# Fitting a helical minibinder to GroES

A tyrosine in a loop of the co-chaperonin GroES is the most distinctive residue of this site, offering a binder an aromatic ring, a hydroxyl and an accessible backbone. Charged side chains lie around it, and the loop leads into a strand bearing a glutamine.

Target sequence: MSDQATTLKIKPLGDRILVKREEEASTARGGIILPDTAKKKQDRAEVLALGTGKKDDKGQQLPFEVQVGNIVLIDKYSGQELTVEGEEYVIVQMSEVIAVLQ

Starting binder, 65 residues: SLEEELEALEAEHEYLNEQIIKALFAGDEAEIERLEVLFKEVNRRIHAVEDKIEAEEAEEKKENQ

Predicted starting complex, target first:
């Protein structure tokens, strides 16, 4: 497991955040068959970095509703998937975060 | 089949993901915006197909108890 996510040269801009999906519960290939969670439409992901932020209609900084280390739910197909040094990350917009689990 | 349609949509999703990443690195904001419209459309279609697959699986479970 790489602890170098925060040293990536990719910085989220605006309301984007950098997340890393948790390992999927399904291991159907060669493993024990798991419950129907393998068909869920949302993934859990850990927030690794916040973007530069976005301002509201009054010119005030909109706070991110998440912090680094939070676990969030995102749509399985949302965001832009990146692979860096063999590790997969996702850049999602704050508006694409369905829920914060912490 | 729905599964074949899903596979085709997932391939398009992957292609658009790669194109958006290239546009991000190039700083091409207009291209990012254009591609995001297409990406969201593919996502909506994927969800529609997944809903149909889920409905078929529910029918199969009812038949099998």
């Amino acid at each position: 497991m790489s602890d170098q996510a925060t040293t990536l040269k990719i910085k989220p801009l605006g309301d984007r955040i950098l997340v890393k999906r948790e390992e999927e519960a399904s291991t159907a290939r060669g493993g024990i068959i798991l419950p129907d969670t393998a068909k869920k439409k949302q993934d859990r992901a850990e927030v690794l970095a916040l973007g530069t932020g976005k301002k509201d209609d009054k010119g005030q900084q909109l706070p991110f509703e998440v912090q680094v280390g939070n676990i969030v739910l995102i749509d399985k197909y949302s965001g832009q998937e990146l692979t860096v040094e063999g590790e997969e990350y996702v850049i999602v917009q704050m508006s694409e975060v369905i829920a914060v689990l912490q | 089949s729905l599964e074949e349609e899903l596979e085709a949509l997932e391939a398009e999703h992957e292609y658009l993901n790669e194109q958006i990443i290239k546009a991000l690195f190039a700083g091409d904001e207009a291209e990012i915006e254009r591609l995001e419209v297409l990406f969201k459309e593919v996502n909506r279609r994927i969800h529609a197909v997944e809903d149909k697959i889920e409905a078929e699986e529910a029918e199969e479970k009812k038949e099998n108890q």

All structures and effects on binding described here come from computational prediction, and none from laboratory measurement.

The tyrosine is the target's Tyr77, initially surrounded by Glu10 and His13 from the binder's first helix and Asn43, Ile46 and Glu50 from its second. The first helix continues along the target's Gln80, Glu81 and Leu82. The second lays Phe39 against the target's Gly79 and forms salt bridges to its Arg16, Lys39, Lys41 and Lys76. Each trial mutates the running best, beginning with this design.

## Trial 1: Glu56Arg

Glu56Arg scores level with the running best and is not kept. Neither side chain at this second-helix position makes steady contact with GroES, which probably explains why reversing the charge matters so little.

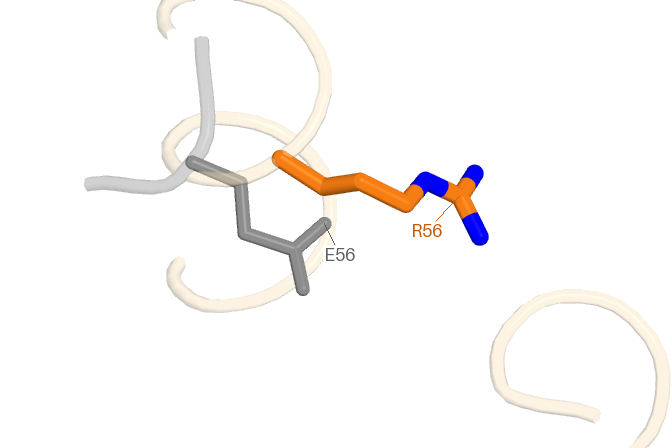
Glu56Arg, with no target residue close enough to draw; close-ups show old side chains in gray, new ones in orange and target residues in blue. Dashes in these pictures mark polar contacts in a single prediction; a bond that most other predictions lack is treated as absent in the text.

## Trial 2: Phe39Asn and Lys61Arg

With Phe39Asn and Lys61Arg, the design scores below the running best, and both are dropped. The variant has no reliable predicted placement on GroES. In the second helix, Phe39 rests on the target's Gly79, while Lys61 has no lasting partner. Glycine leaves backbone exposed for a flat ring to cover, so losing the ring is the likelier cause, though the mutations are not separated.

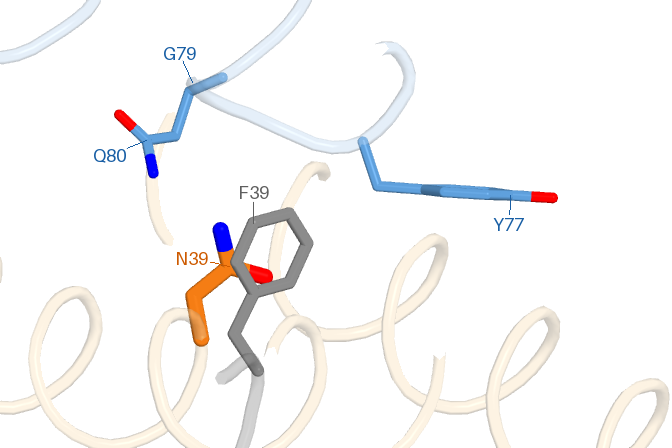
Phe39Asn beside the target's Tyr77, Gly79 and Gln80.

## Trial 3: Ile20Thr and Glu36Lys

Ile20Thr with Glu36Lys scores far below the running best and is discarded, its binding mode now uncertain. Ile20, in the first helix, packs against the target's Gln80, and threonine offers less nonpolar surface. Glu36, in the second, pairs with the target's Arg16, a salt bridge that lysine cannot make. This trial cannot apportion the loss between them.

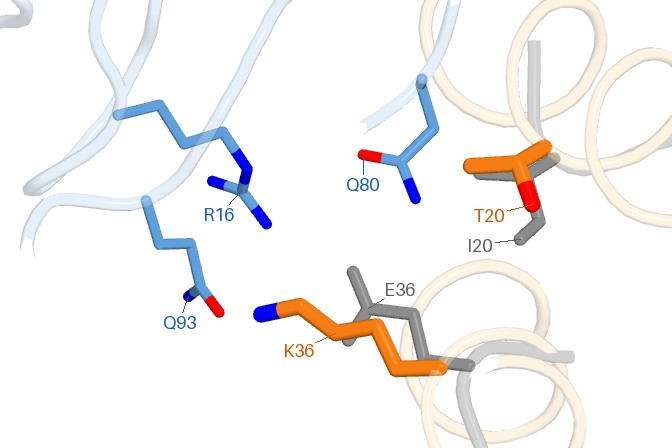
Glu36Lys and Ile20Thr with the target's Arg16, Gln80 and Gln93.

## Trial 4: His13Ile and Lys61His

Combining His13Ile and Lys61His gives a design that scores far below the running best, so neither stays. No dependable complex is predicted. The binder's His13 both leans on the target's Tyr77 and hydrogen-bonds to its backbone, a bond that an isoleucine side chain cannot form. Since the binder's Lys61 has no steady contact, suspicion falls mainly on His13Ile.

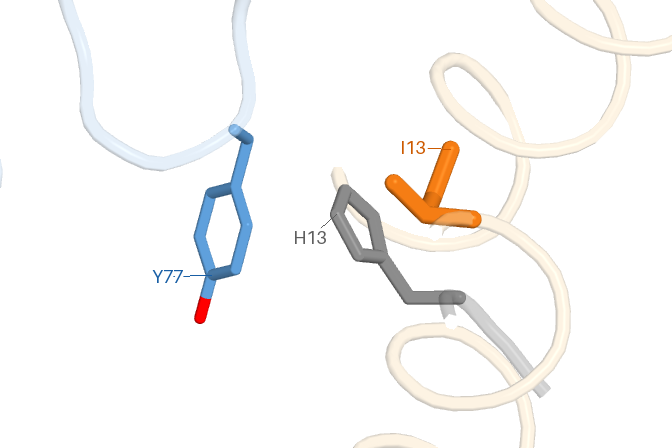
His13Ile next to the target's Tyr77.

## Trial 5: Phe39Leu

On its own, Phe39Leu scores far below the running best and is rejected. The model can no longer position the binder with confidence. Leucine is hydrophobic too, but it is branched and smaller, so the patch at the target's Gly79 seems to need a broad, flat face. That reading also fits the asparagine result.

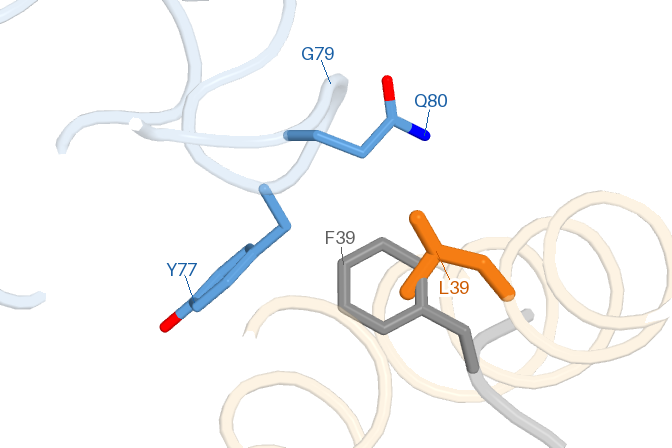
Phe39Leu near the target's Tyr77, Gly79 and Gln80.

## Trial 6: Asn43Ser, Glu50Leu and Glu57Gly

Asn43Ser, Glu50Leu and Glu57Gly together score about the same as the running best, which stays in place. All lie in the second helix. Serine keeps the hydrogen bond to the target's Tyr77 backbone but loses asparagine's packing. Leucine gives up Glu50's salt bridge to the target's Lys76 and hydrogen bond to Tyr77, instead packing against Lys39, Lys41 and Tyr77. Glycine removes Glu57's salt bridge to the target's Lys39.

The binder's Phe39 and His47 also gain packing on the target's Ser78 and Asp75, respectively. New packing may offset the lost polar contacts.

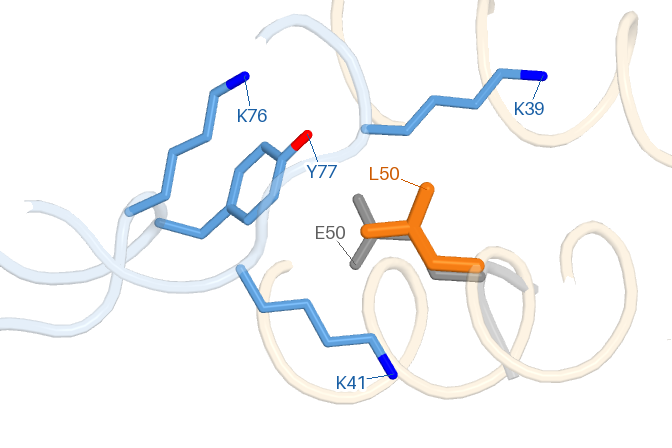
Glu50Leu among the target's Lys39, Lys41, Lys76 and Tyr77.

## Trial 7: Ile21Val and Leu24Met

The pair Ile21Val and Leu24Met scores above the running best and replaces it. On the first helix, Ile21 lies against the target's Leu82, whereas valine contacts Gln80. Leu24 only grazes Gln80, but the longer, flexible methionine packs on both it and the target's Ile91. Fuller nonpolar coverage of these strand residues plausibly explains the predicted gain, which belongs to the pair.

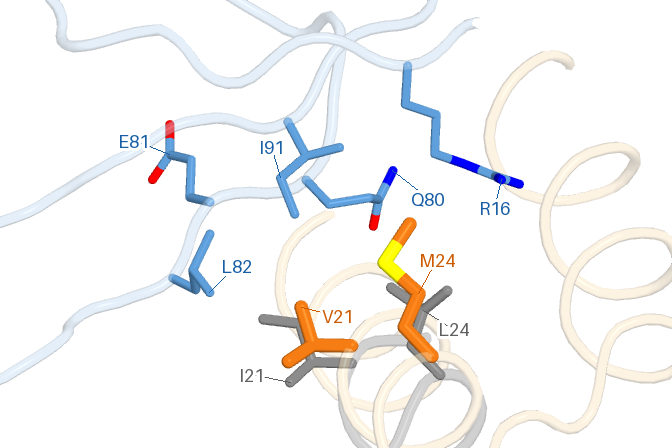
Ile21Val and Leu24Met with the target's Arg16, Gln80, Glu81, Leu82 and Ile91.

## Trial 8: Glu50Asp

Glu50Asp scores on a par with the running best and is not adopted. Here the binder's Glu50 packs against the target's Tyr77 and hydrogen-bonds to it. Aspartate, one carbon shorter, only brushes Tyr77 and the target's Lys41. The contacts do not explain the tie, though keeping a negative charge near the target's lysines may help.

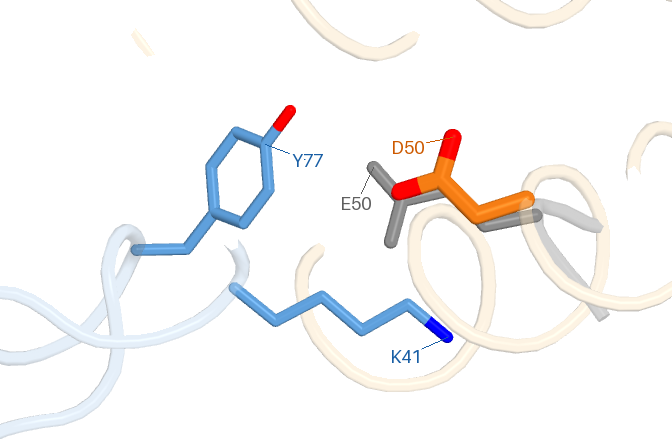
Glu50Asp beside the target's Lys41 and Tyr77.

## Trial 9: Lys40His and Asn43Asp

Lys40His plus Asn43Asp scores far below the running best and is set aside, with no trustworthy docking. The binder's Lys40 only skims the target's Gln93 and Glu96, while Asn43 packs on Tyr77 and bonds to its backbone. Aspartate would put a negative charge close to that loop and the target's Asp75, which may be costly. Losing the lysine near Glu96 could also contribute.

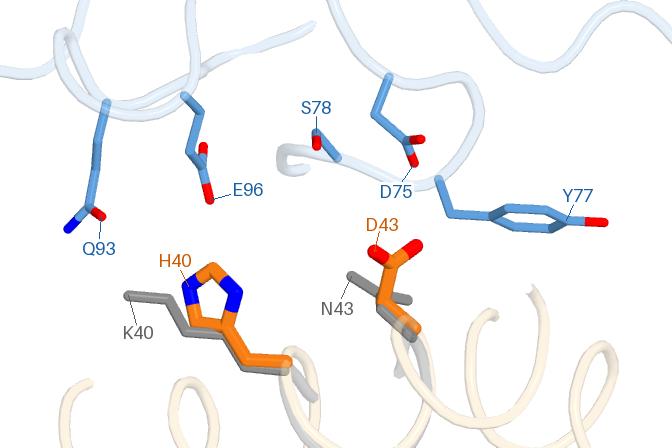
Lys40His and Asn43Asp, laid onto the earlier design's pose, with the target's Asp75, Tyr77, Ser78, Gln93 and Glu96.

## Trial 10: Asn17Glu, Asn43His and Glu54Ser

The design carrying Asn17Glu, Asn43His and Glu54Ser scores far below the running best and goes no further. Its placement is unresolved. The first helix's Asn17 packs on the target's Gln80 and Glu81 and bonds to the Glu81 backbone, so glutamate would bring like charges together. Histidine adds bulk beside the target's Tyr77, and serine removes Glu54's salt bridge to the target's Lys41. Any of these could be responsible.

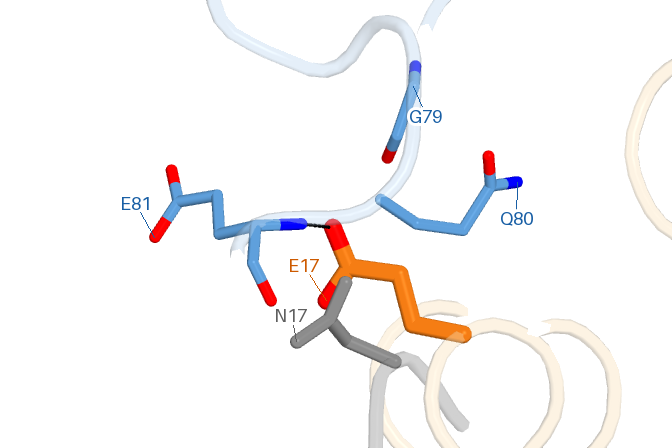
Asn17Glu alongside the target's Gly79, Gln80 and Glu81.

## Trial 11: Ile20Glu, Phe39Leu and Asn43Arg

Ile20Glu, Phe39Leu and Asn43Arg yield a variant that scores far below the running best, and none is retained. The prediction settles on no convincing arrangement. Glutamate puts charge where isoleucine covers the target's Gln80, and arginine may crowd Tyr77. Because Phe39Leu, over the target's Gly79, already causes a large drop alone, little can be concluded about the other two.

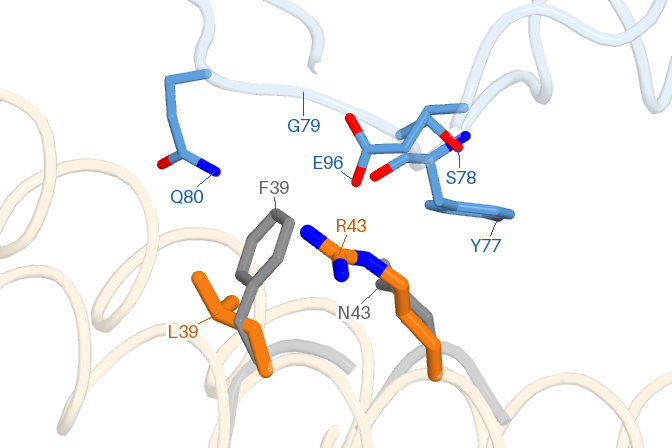
Asn43Arg and Phe39Leu, laid onto the earlier design's pose, with the target's Tyr77, Ser78, Gly79, Gln80 and Glu96.

## Trial 12: Ile32Val, Glu36Lys and Ile46Met

With Ile32Val, Glu36Lys and Ile46Met, the design scores above the running best, and all three carry forward. These second-helix mutations chiefly rearrange the charge pairs. Lys36 leaves the target's Arg16 for a hydrogen bond to Gln93 and a salt bridge to Glu96, while the binder's Glu29 takes over Arg16. Valine, like isoleucine, scarcely meets Arg16, and methionine preserves the packing on the target's Tyr77.

The binder's His47 also gains contact with Tyr77, while its Glu10, Phe39 and Glu54 lose their links to the target's Tyr77, Gly79 and Lys41, respectively. No single mutation can be credited. Still, Lys36 is evidently acceptable here, suggesting that the drop in trial 3 reflects Ile20Thr or the different background.

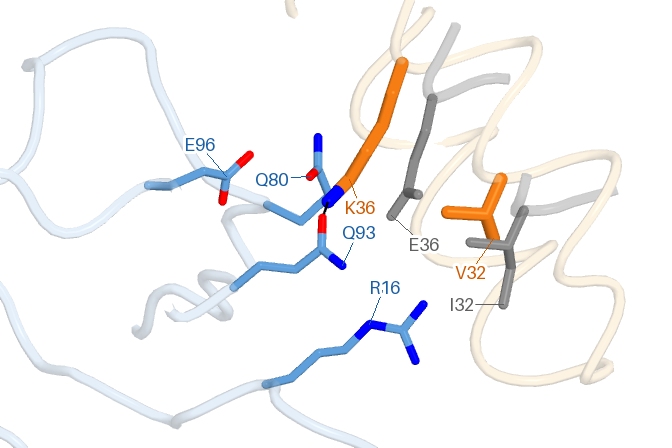
Glu36Lys and Ile32Val with the target's Arg16, Gln80, Gln93 and Glu96.

## Trial 13: Asn43Gly

Asn43Gly scores above the running best and takes its place. Glycine gives up asparagine's packing and backbone hydrogen bond at the target's Tyr77, retaining only a faint touch, so its own contacts do not explain the gain. Removing the side chain may let the second helix sit more comfortably against the loop. That would fit the tolerated serine variant and the large drops for variants with aspartate, histidine or arginine, although all of those carry other mutations.

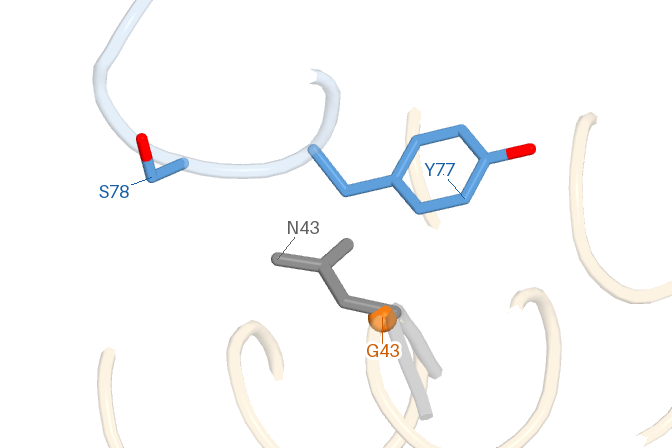
Asn43Gly facing the target's Tyr77 and Ser78.

## Trial 14: Val32Asn and Met46Tyr

Val32Asn with Met46Tyr scores far below the running best and is not kept. The modelled binding mode becomes unreliable. Isoleucine and methionine both pack against the target's Tyr77 from position 46, where a rigid ring may be too bulky. Val32 hardly reaches the target's Arg16, but asparagine favors helices less and might unsettle the binder itself.

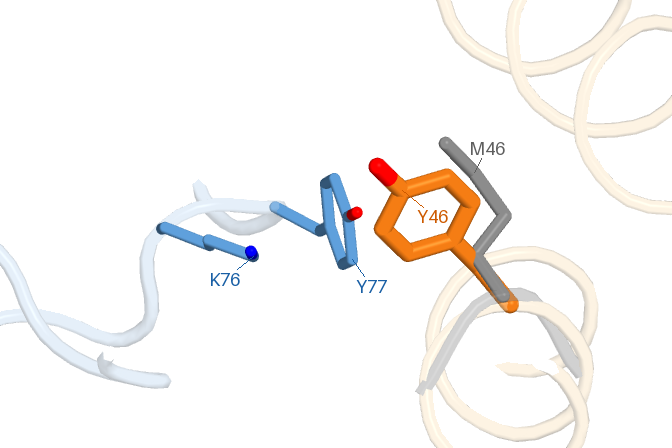
Met46Tyr, laid onto the earlier design's pose, beside the target's Lys76 and Tyr77.

## Trial 15: Glu54Lys

Glu54Lys scores below the running best and is dropped. The binder's Glu54 rests against the target's Lys39, whereas lysine finds no stable partner. The binder's His47 and Asp51 also lose their packing and salt bridge, respectively, with the target's Lys41. Repulsion from this pair of target lysines is a likely cause.

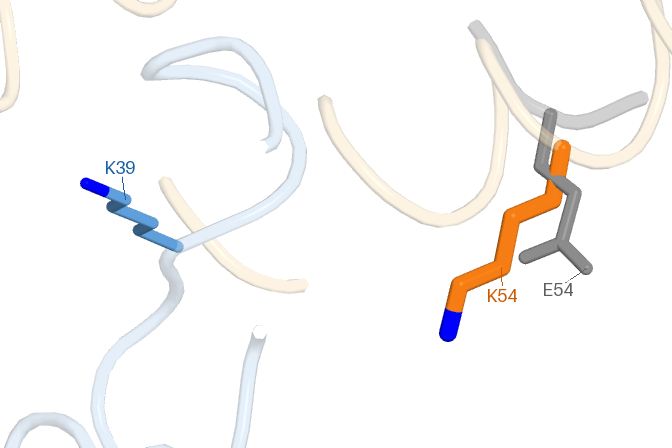
Glu54Lys near the target's Lys39.

## Trial 16: Glu50Ile

Glu50Ile scores far below the running best, which stands. Isoleucine packs on the target's Lys41 and Tyr77 but forfeits glutamate's salt bridge to Lys76 and hydrogen bond to Tyr77. The binder's Val21 and His47 also lose contact with the target's Gln80 and Lys76, respectively. Lost polar bonds may be only part of the cause, since aspartate and, with other mutations, leucine are tolerated in earlier backgrounds. Isoleucine's branch near the backbone may fit poorly, or this design may depend more on Glu50.

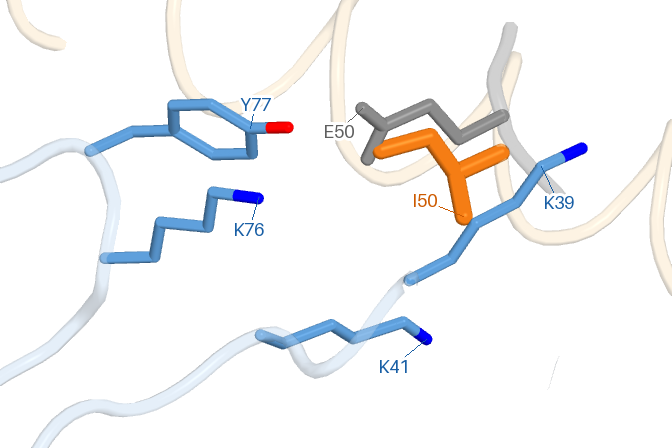
Glu50Ile among the target's Lys39, Lys41, Lys76 and Tyr77.

## The final design

The overall best comes from trial 13 and carries Ile21Val, Leu24Met, Ile32Val, Glu36Lys, Asn43Gly and Ile46Met. It scores far above the starting design, with a confidently predicted interface in which the binder's Phe39 again covers the target's Gly79, along with Gln80.

Final sequence: SLEEELEALEAEHEYLNEQIVKAMFAGDEAEVERLKVLFKEVGRRMHAVEDKIEAEEAEEKKENQ

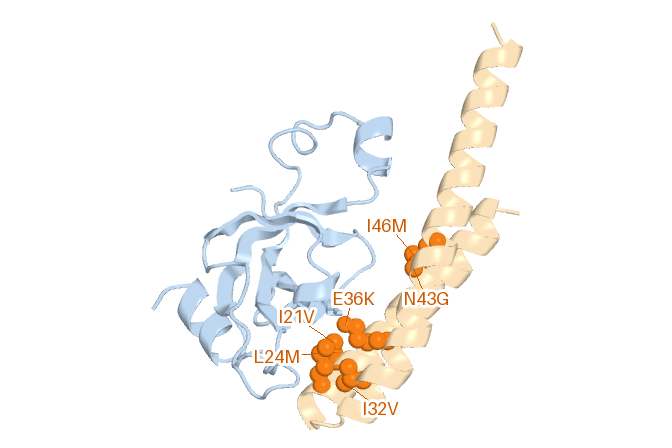
The whole final complex, with the target in pale blue, the binder in pale orange and side chains that differ from the start as orange spheres.

## What GroES wants from a binder

The predictions favor enclosing the target's Tyr77 with the binder's His13, Met46, His47 and Glu50, combining packing with hydrogen bonds, while leaving room with glycine at 43. They favor phenylalanine at binder position 39 over the target's Gly79. Around the target's Gln80, they favor nonpolar side chains at 20, 21 and 24, with Asn17 bonding to the neighboring Glu81 backbone.

At the edges, the favored charges complement the target: the binder's Glu29 meets Arg16, Lys36 meets Glu96, and acidic residues at 50, 51, 54 and 57 face Lys76, Lys41 and Lys39.

Single mutations argue against leucine at binder position 39, isoleucine at 50 and lysine at 54. Less firmly, because the evidence comes from combined mutations, the predictions disfavor replacing His13 or Asn17, making position 20 polar, adding bulk or charge at 43, and placing tyrosine at 46.